The binder, a nanobody, covers a mostly helical surface of its target, a DUF465 domain-containing protein from Escherichia coli. Hydrophobic and aromatic side chains lie there among polar and charged ones.

Target sequence: MNMFLKYHDVMSTLKGRHQHFDRLYSQYCSLERQIARLETDFGGGYSMKVVILKLERLDVKRELQTLLEEEAKHLRQGLK

Starting nanobody: EVQLVESGGGLVQAGGSLRLSCVASGIWNQFTGDAWYRQPPGNERDWVATIDHSNGSMADSVKGRFTVSRDNAKNTLYLQMNSLEPEDTATYYCWDAFFWIWGQGTLVTVSS

Nothing here is measured in a lab: structures and outcomes alike come from computer modelling. Numbering is sequential along each chain, not by an antibody scheme. Every substitution is in the nanobody, at positions in its binding loops CDR1 (27–34), CDR2 (50–53) and CDR3 (95–100). Each mutant is built on, and compared with, the baseline, meaning the best design so far.

## Mutant 1

What happens with methionine in place of Ile27, tryptophan in place of Phe99 and histidine in place of Trp100? On the target, Ile27 touches His8, Phe99 meets Asn2 and Leu5, and Trp100 lies against Glu32, Ile35 and Ala36.

Prediction: Computed binding goes up, and this becomes the baseline. Trp99 additionally reaches target Phe4 and Met11, while His100 trades packing for a hydrogen bond to target Glu32. Met27 still touches target His8 but loses a backbone hydrogen bond. Fuller hydrophobic coverage and a polar partner for the glutamate may both help.

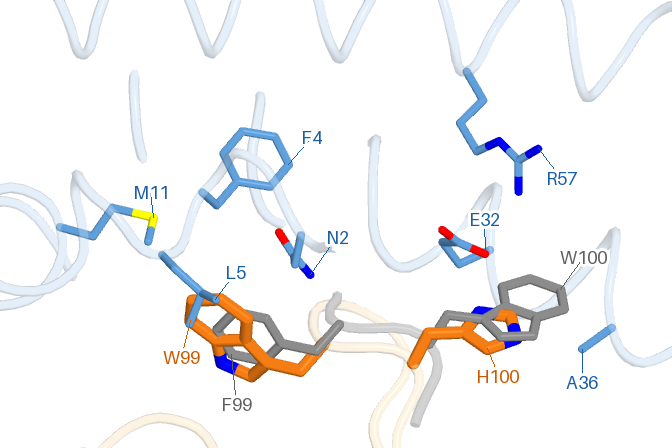
Trp99 and His100 (orange) replace the old side chains (gray) near target Phe4, Leu5, Met11 and Glu32 (blue). Each close-up shows one of several predicted models, with close polar atoms joined by dashes; the description keeps to bonds found in a majority of the models.

## Mutant 2

How does the design fare with methionine in place of Asp52, threonine in place of His53 and leucine in place of Phe98? Asp52 forms a salt bridge with target Arg33, His53 grazes target Ser26, and Phe98 nestles among target Phe4, Met11, Tyr25, Tyr28 and Cys29.

Prediction: It ranks far lower, with no reliable placement on the target. Methionine cannot pair with arginine's charge, and leucine probably fills the aromatic pocket less well.

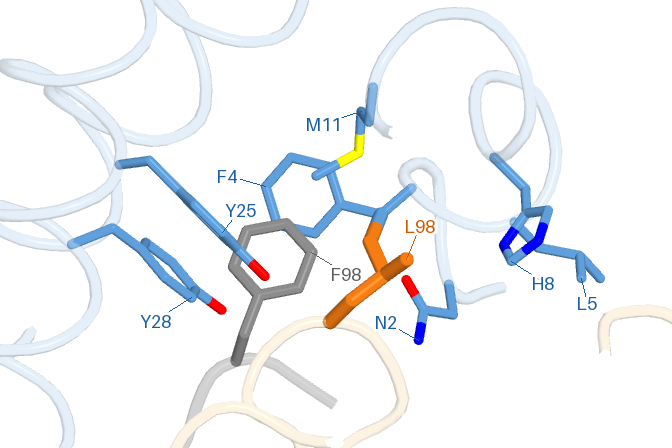
Leucine replaces Phe98 near target Phe4, Met11, Tyr25 and Tyr28.

## Mutant 3

What about threonine in place of Trp28, lysine in place of Phe31 and arginine in place of Phe98? These rings cover, respectively, target Leu5 and His8; Met11, Lys15 and Tyr25; and the aromatic pocket.

Prediction: The modelled interaction gets much weaker, and its geometry is uncertain. Putting positive charges on largely nonpolar surface, one near target Lys15, is probably costly.

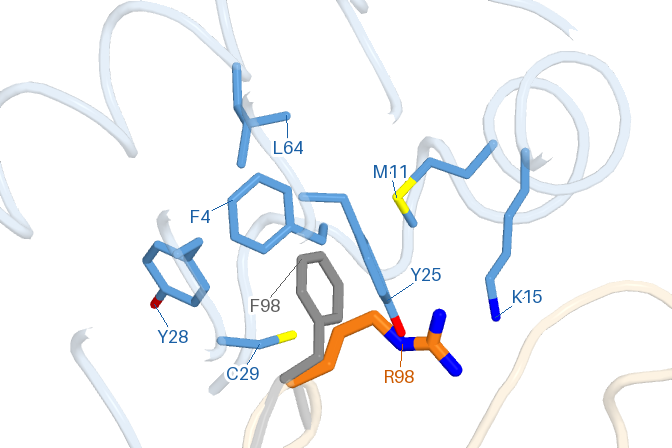
Arginine replaces Phe98, overlaid on the baseline pose near target Phe4, Tyr25 and Tyr28.

## Mutant 4

What follows from isoleucine in place of Phe31, glycine in place of Asp34 and phenylalanine in place of Ala97? Phe31 covers target Met11, Lys15 and Tyr25, Asp34 forms a salt bridge with target Arg33, and Ala97 rests on target Cys29.

Prediction: Computed binding drops sharply, and no dependable pose emerges. Glycine gives up the charge pair, and a ring may not fit where alanine sits.

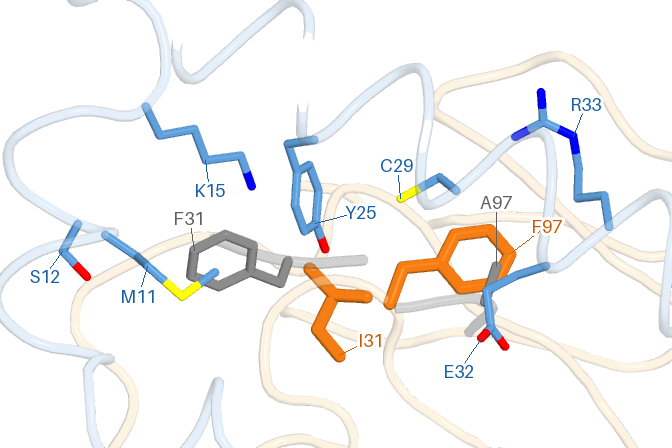
Phenylalanine replaces Ala97 and isoleucine replaces Phe31 near target Met11, Tyr25 and Cys29.

## Mutant 5

What is the effect of serine in place of Asp34, methionine in place of Ala97 and aspartate in place of Phe98? The originals meet target Arg33, Cys29 and the aromatic pocket, respectively.

Prediction: The set is expected to impair binding severely, leaving the pose unresolved. A salt bridge is forfeited, and burying aspartate would strip water from a charged group.

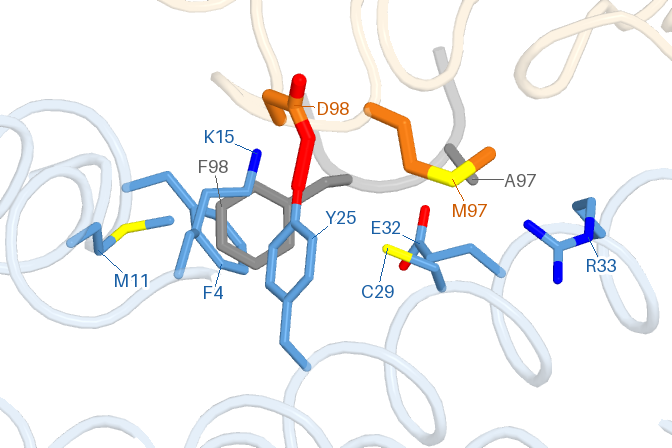
Aspartate replaces Phe98 and methionine replaces Ala97 near target Phe4, Tyr25 and Cys29.

## Mutant 6

How about asparagine in place of Met27, tyrosine in place of Trp28 and tyrosine in place of Trp99? On the target, Met27 touches His8, Trp28 covers Leu5 and His8, and Trp99 spans Asn2, Phe4, Leu5 and Met11.

Prediction: This mutant ranks far lower and cannot be placed with confidence. Smaller side chains may leave the first helix's hydrophobic face poorly covered.

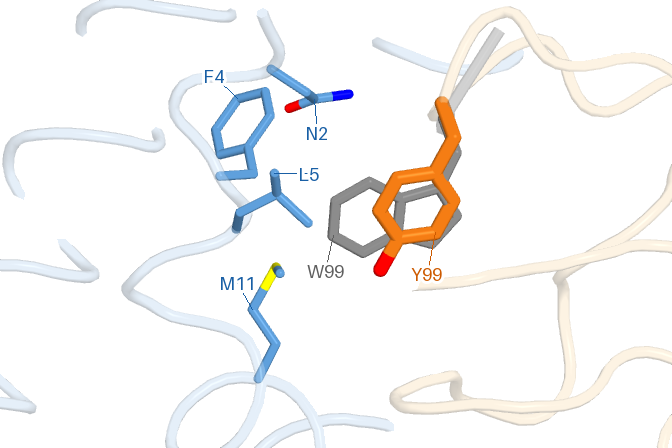
Tyrosine replaces Trp99, overlaid on the baseline pose near target Phe4, Leu5 and Met11.

## Mutant 7

What comes of tyrosine in place of Phe31, glycine in place of Asp52 and methionine in place of Trp95? On the target, Phe31 meets Met11, Lys15 and Tyr25, Asp52 pairs with Arg33, and Trp95 lies across Glu32, Arg33 and Ala36.

Prediction: Computed binding goes down steeply, with no settled pose. Target Arg33 loses both an acidic partner and a ring to lie against, which plausibly matters more than tyrosine's added hydroxyl.

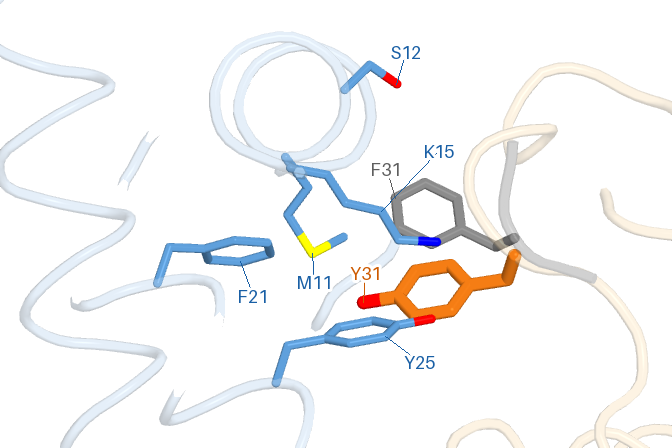
Tyrosine replaces Phe31, overlaid on the baseline pose near target Met11, Lys15 and Tyr25.

## Mutant 8

What happens with isoleucine in place of Phe31, isoleucine in place of Trp95 and glycine in place of Phe98? Phe31 and Phe98 share target Met11 and Tyr25, while Trp95 lies along target Arg33.

Prediction: The modelled interaction becomes far weaker, and the arrangement is unclear. Glycine would leave the pocket empty, and isoleucines offer less flat packing surface than rings.

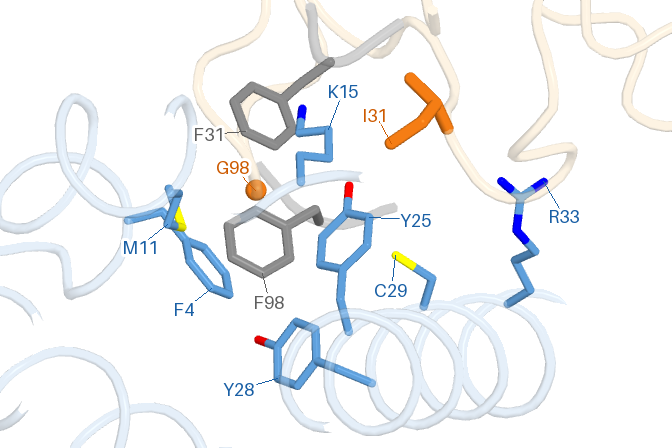
Glycine replaces Phe98 and isoleucine replaces Phe31 near target Met11, Tyr25 and Tyr28.

## Mutant 9

Where does the design rank with leucine in place of Phe31, arginine in place of Asp34 and glycine in place of Asp52? Phe31 touches target Met11, Lys15 and Tyr25, and both aspartates pair with target Arg33.

Prediction: It ranks far lower, without a trustworthy pose. Both acidic partners are gone, and the new arginine could repel the target's.

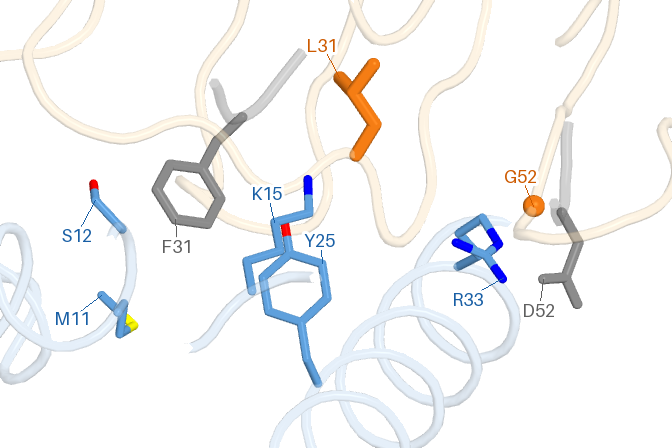
Leucine replaces Phe31 and glycine replaces Asp52, overlaid on the baseline pose near target Tyr25 and Arg33.

## Mutant 10

What about isoleucine in place of Gln30, tyrosine in place of Phe31 and valine in place of Ile51? Gln30 hydrogen-bonds to target Ser12, Phe31 covers target Met11, Lys15 and Tyr25, and Ile51 only brushes target Arg33.

Prediction: The modelled interaction gets stronger, making this the new baseline. CDR1 rearranges its contacts. Ile30 packs against target His8, Met11 and Lys15, and its backbone hydrogen-bonds to target Tyr25. Tyr31 now packs and hydrogen-bonds with target His8, which Met27 leaves. Binder Asn29 gains a hydrogen bond to the target's Ser12 backbone and packing against Lys15, while Phe98 also reaches target Leu64. Val51 remains marginal.

Isoleucine seems to take over the old phenylalanine's hydrophobic role, freeing tyrosine for the histidine. Tyr31 also appears in mutant 7, so its presence alone does not ensure a gain.

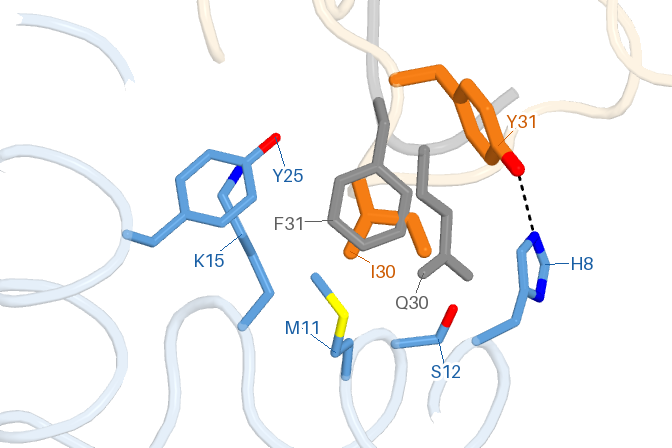
Isoleucine replaces Gln30 and tyrosine replaces Phe31 near target His8, Met11, Lys15 and Tyr25.

## Mutant 11

What follows from threonine in place of Trp28, valine in place of Asn29 and arginine in place of Phe98? Trp28 now lies on target His8 and Ser12, Asn29 hydrogen-bonds to target Ser12 and Lys15, and Phe98 fills the pocket.

Prediction: Computed binding falls a long way, and the pose is indeterminate. Valine's side chain cannot hydrogen-bond, and, as in mutant 3, arginine probably suits the pocket poorly.

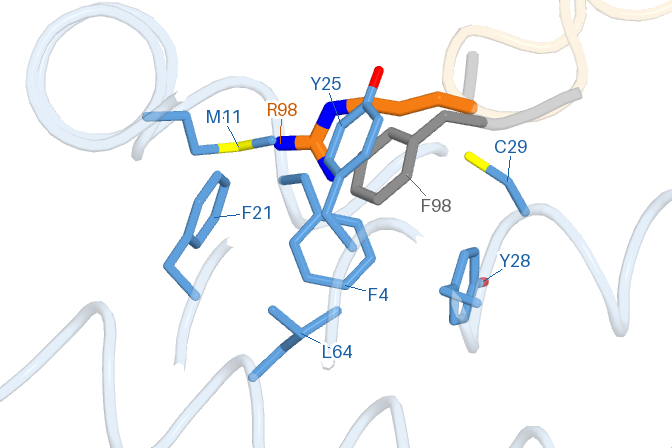
Arginine replaces Phe98, overlaid on the baseline pose near target Phe4, Tyr28 and Leu64.

## Mutant 12

What is the effect of arginine in place of Tyr31, proline in place of Val51 and proline in place of Ala97? These positions respectively hydrogen-bond to target His8, skim Arg33 and rest on Cys29.

Prediction: The combination is expected to impair binding greatly. Arg31 leaves target His8 and only grazes Tyr25, Pro51 makes no steady contact, and Pro97 touches target Cys29 and Arg33. Binder Ile30 shifts from target His8 toward Tyr25, and Asn29 loses its Ser12 bond and Lys15 packing. CDR1's hold appears loosened, though the prolines may also strain their loops.

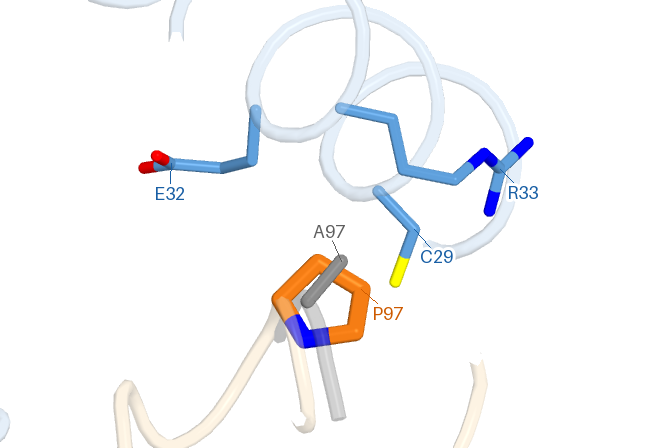
Proline replaces Ala97 near target Cys29, Glu32 and Arg33.

## Mutant 13

How about leucine in place of Ile30, phenylalanine in place of Trp99 and arginine in place of His100? On the target, Ile30 meets His8, Met11 and Lys15, Trp99 spans Asn2, Phe4, Leu5 and Met11, and His100 hydrogen-bonds to Glu32.

Prediction: This mutant ranks lower. Leu30 loses target His8, and Phe99 loses target Asn2. Hydrogen bonds from binder Asn29 to target Ser12 and from Phe98's backbone to target Asn2 also disappear. Arg100 gains a salt bridge with target Glu32 but sits near target Arg57, so repulsion may offset that gain.

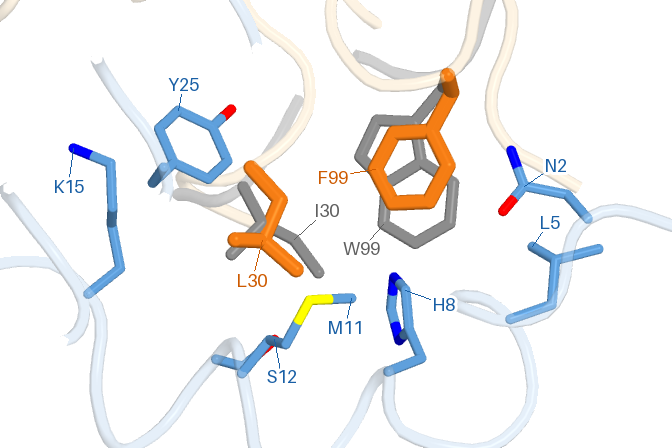
Leucine replaces Ile30 and phenylalanine replaces Trp99 near target Asn2, His8 and Met11.

## Mutant 14

What comes of tyrosine in place of Trp28, glutamate in place of Asn29 and lysine in place of Ile30? Together the originals cover target His8, Met11, Ser12 and Lys15.

Prediction: The modelled interaction weakens greatly, with no clear binding geometry. Lys30 would bring positive charge beside target Lys15 and polarity onto Met11, a likely mismatch.

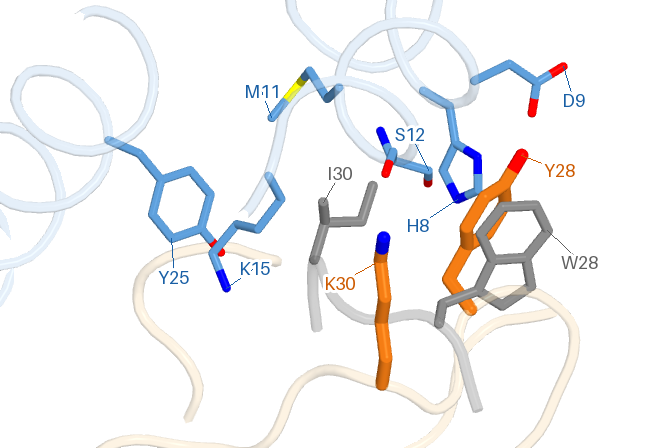
Lysine replaces Ile30 and tyrosine replaces Trp28, overlaid on the baseline pose near target His8, Met11 and Lys15.

## Mutant 15

What happens with alanine in place of Trp28, leucine in place of Ile30 and glutamate in place of Thr32? Trp28 and Ile30 both touch target His8, while Thr32 skims target Lys15 and Tyr25.

Prediction: Computed binding goes far down, and the placement is unreliable. Mutant 13 keeps a pose with Leu30, so the lost tryptophan or added charge is the likelier cause.

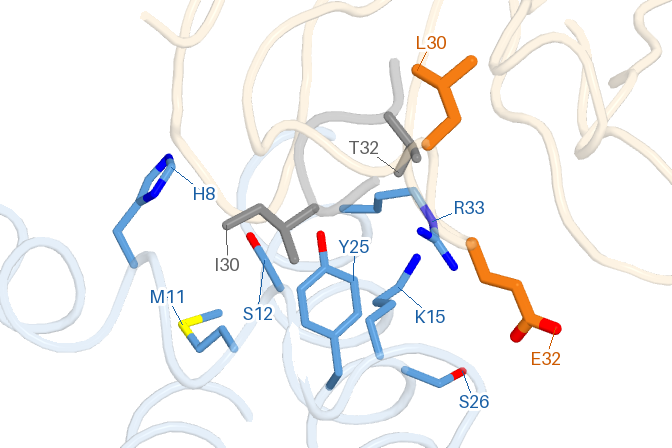
Leucine replaces Ile30 and glutamate replaces Thr32, overlaid on the baseline pose near target Met11, Lys15 and Tyr25.

## Mutant 16

How does the design fare with glutamate in place of Asp34, alanine in place of Asp52 and glutamate in place of Trp95? Both aspartates pair with target Arg33, and Trp95 lies on target Arg33 and Ala36.

Prediction: It ranks much lower, and no convincing pose forms. Acidic groups remain plentiful, so their exact placement or tryptophan's packing probably matters.

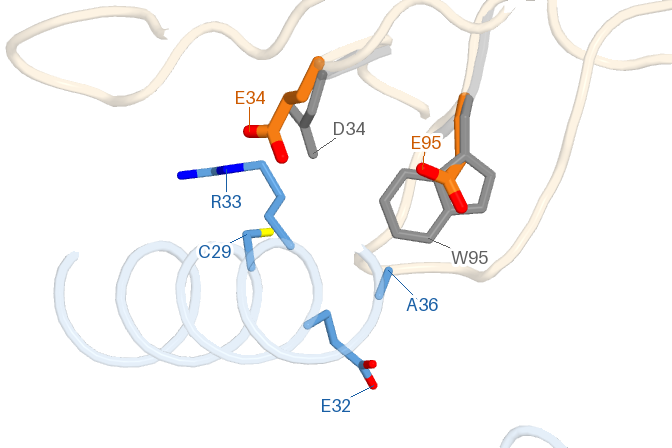
Glutamates replace Trp95 and Asp34, overlaid on the baseline pose near target Glu32, Arg33 and Ala36.

## Mutant 17

What about glutamate in place of Val51, leucine in place of Asp52 and tryptophan in place of Phe98? Val51 brushes target Arg33, Asp52 pairs with it, and Phe98 occupies the pocket.

Prediction: The modelled interaction is far weaker and its pose doubtful. The acid may be misplaced one position along, or tryptophan may overfill the pocket.

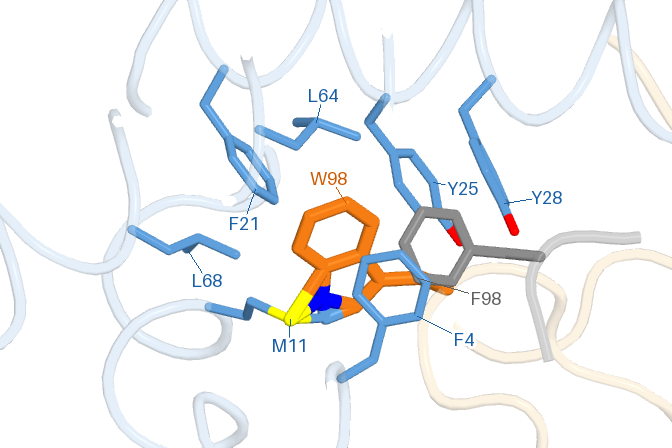
Tryptophan replaces Phe98 near target Phe4, Tyr25, Tyr28 and Leu64.

## Mutant 18

What follows from isoleucine in place of Tyr31, serine in place of Asp52 and glutamine in place of Ala97? Their target partners are His8, Arg33 and Cys29, respectively.

Prediction: Expected binding drops heavily, with no firm pose. The substitutions remove a hydrogen-bonding ring and a salt bridge, and glutamine may crowd the cysteine.

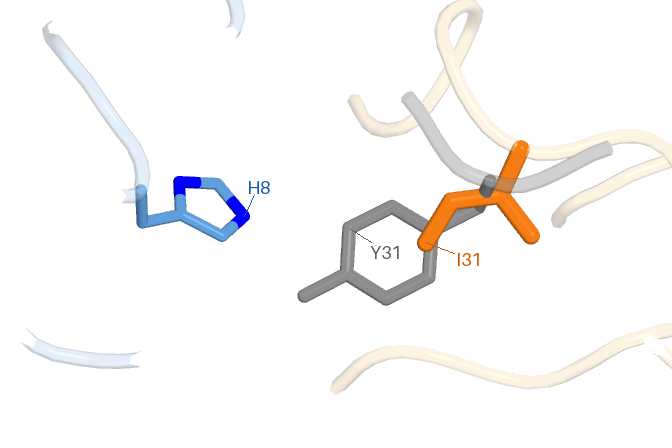
Isoleucine replaces Tyr31, overlaid on the baseline pose beside target His8.

## Mutant 19

What is the effect of valine in place of Asn29, arginine in place of Tyr31 and isoleucine in place of Val51? Asn29 hydrogen-bonds to target Ser12 and Lys15, Tyr31 to target His8, and Val51 skims target Arg33.

Prediction: Computed binding goes down sharply, leaving the pose uncertain. Ile51 merely restores the starting residue, so disrupted CDR1 hydrogen bonding is the likelier explanation.

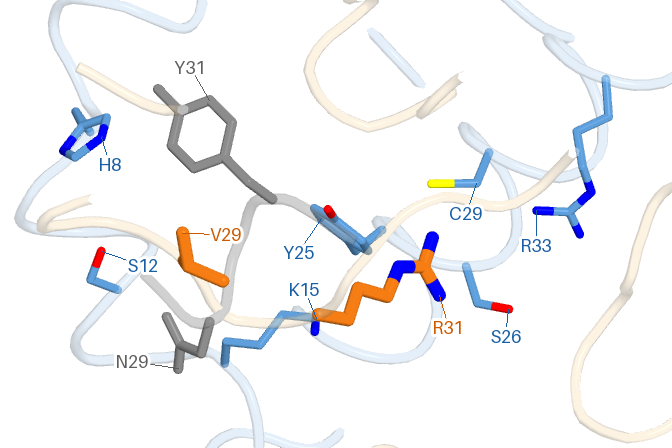
Valine replaces Asn29 and arginine replaces Tyr31, overlaid on the baseline pose near target His8, Ser12 and Lys15.

## What do the predictions favor?

The best design is mutant 10, carrying Met27, Ile30, Tyr31, Val51, Trp99 and His100. It ranks far higher than the starting nanobody, though its modelled interface is only moderately confident.

Final sequence: EVQLVESGGGLVQAGGSLRLSCVASGMWNIYTGDAWYRQPPGNERDWVATVDHSNGSMADSVKGRFTVSRDNAKNTLYLQMNSLEPEDTATYYCWDAFWHIWGQGTLVTVSS

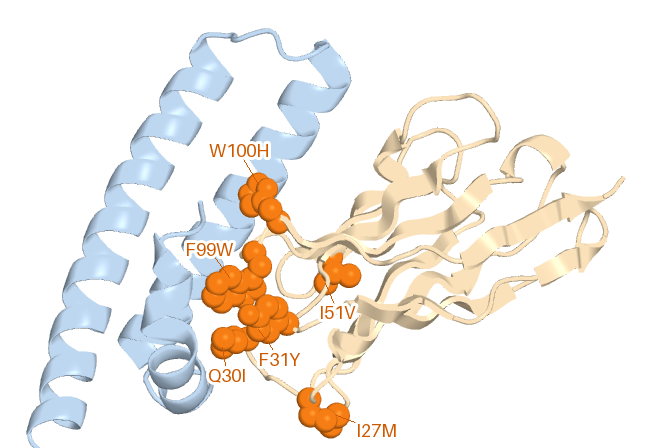
The final complex shows the target in pale blue, the binder in pale orange and the changed side chains as orange spheres.

Because substitutions always come in groups, individual preferences are inferences. In CDR3, the predictions favor phenylalanine at 98 for the pocket lined by target Phe4, Met11, Tyr25, Tyr28, Cys29 and Leu64. They also favor tryptophan at 99 over target Leu5 and Met11, small alanine at 97 against target Cys29, and histidine at 100 facing target Glu32.

Target Arg33 appears to want aspartates at binder positions 34 and 52, with Trp95 alongside. Around target His8, Met11, Ser12 and Lys15, the favored CDR1 combines bulky Trp28, hydrogen-bonding Asn29, hydrophobic Ile30 and the ring and hydroxyl of Tyr31.

The predictions argue against charging or resizing the side chain at 98, enlarging 97, shrinking the interface tryptophans, removing either aspartate, or placing positive charge near target Lys15 or Arg33.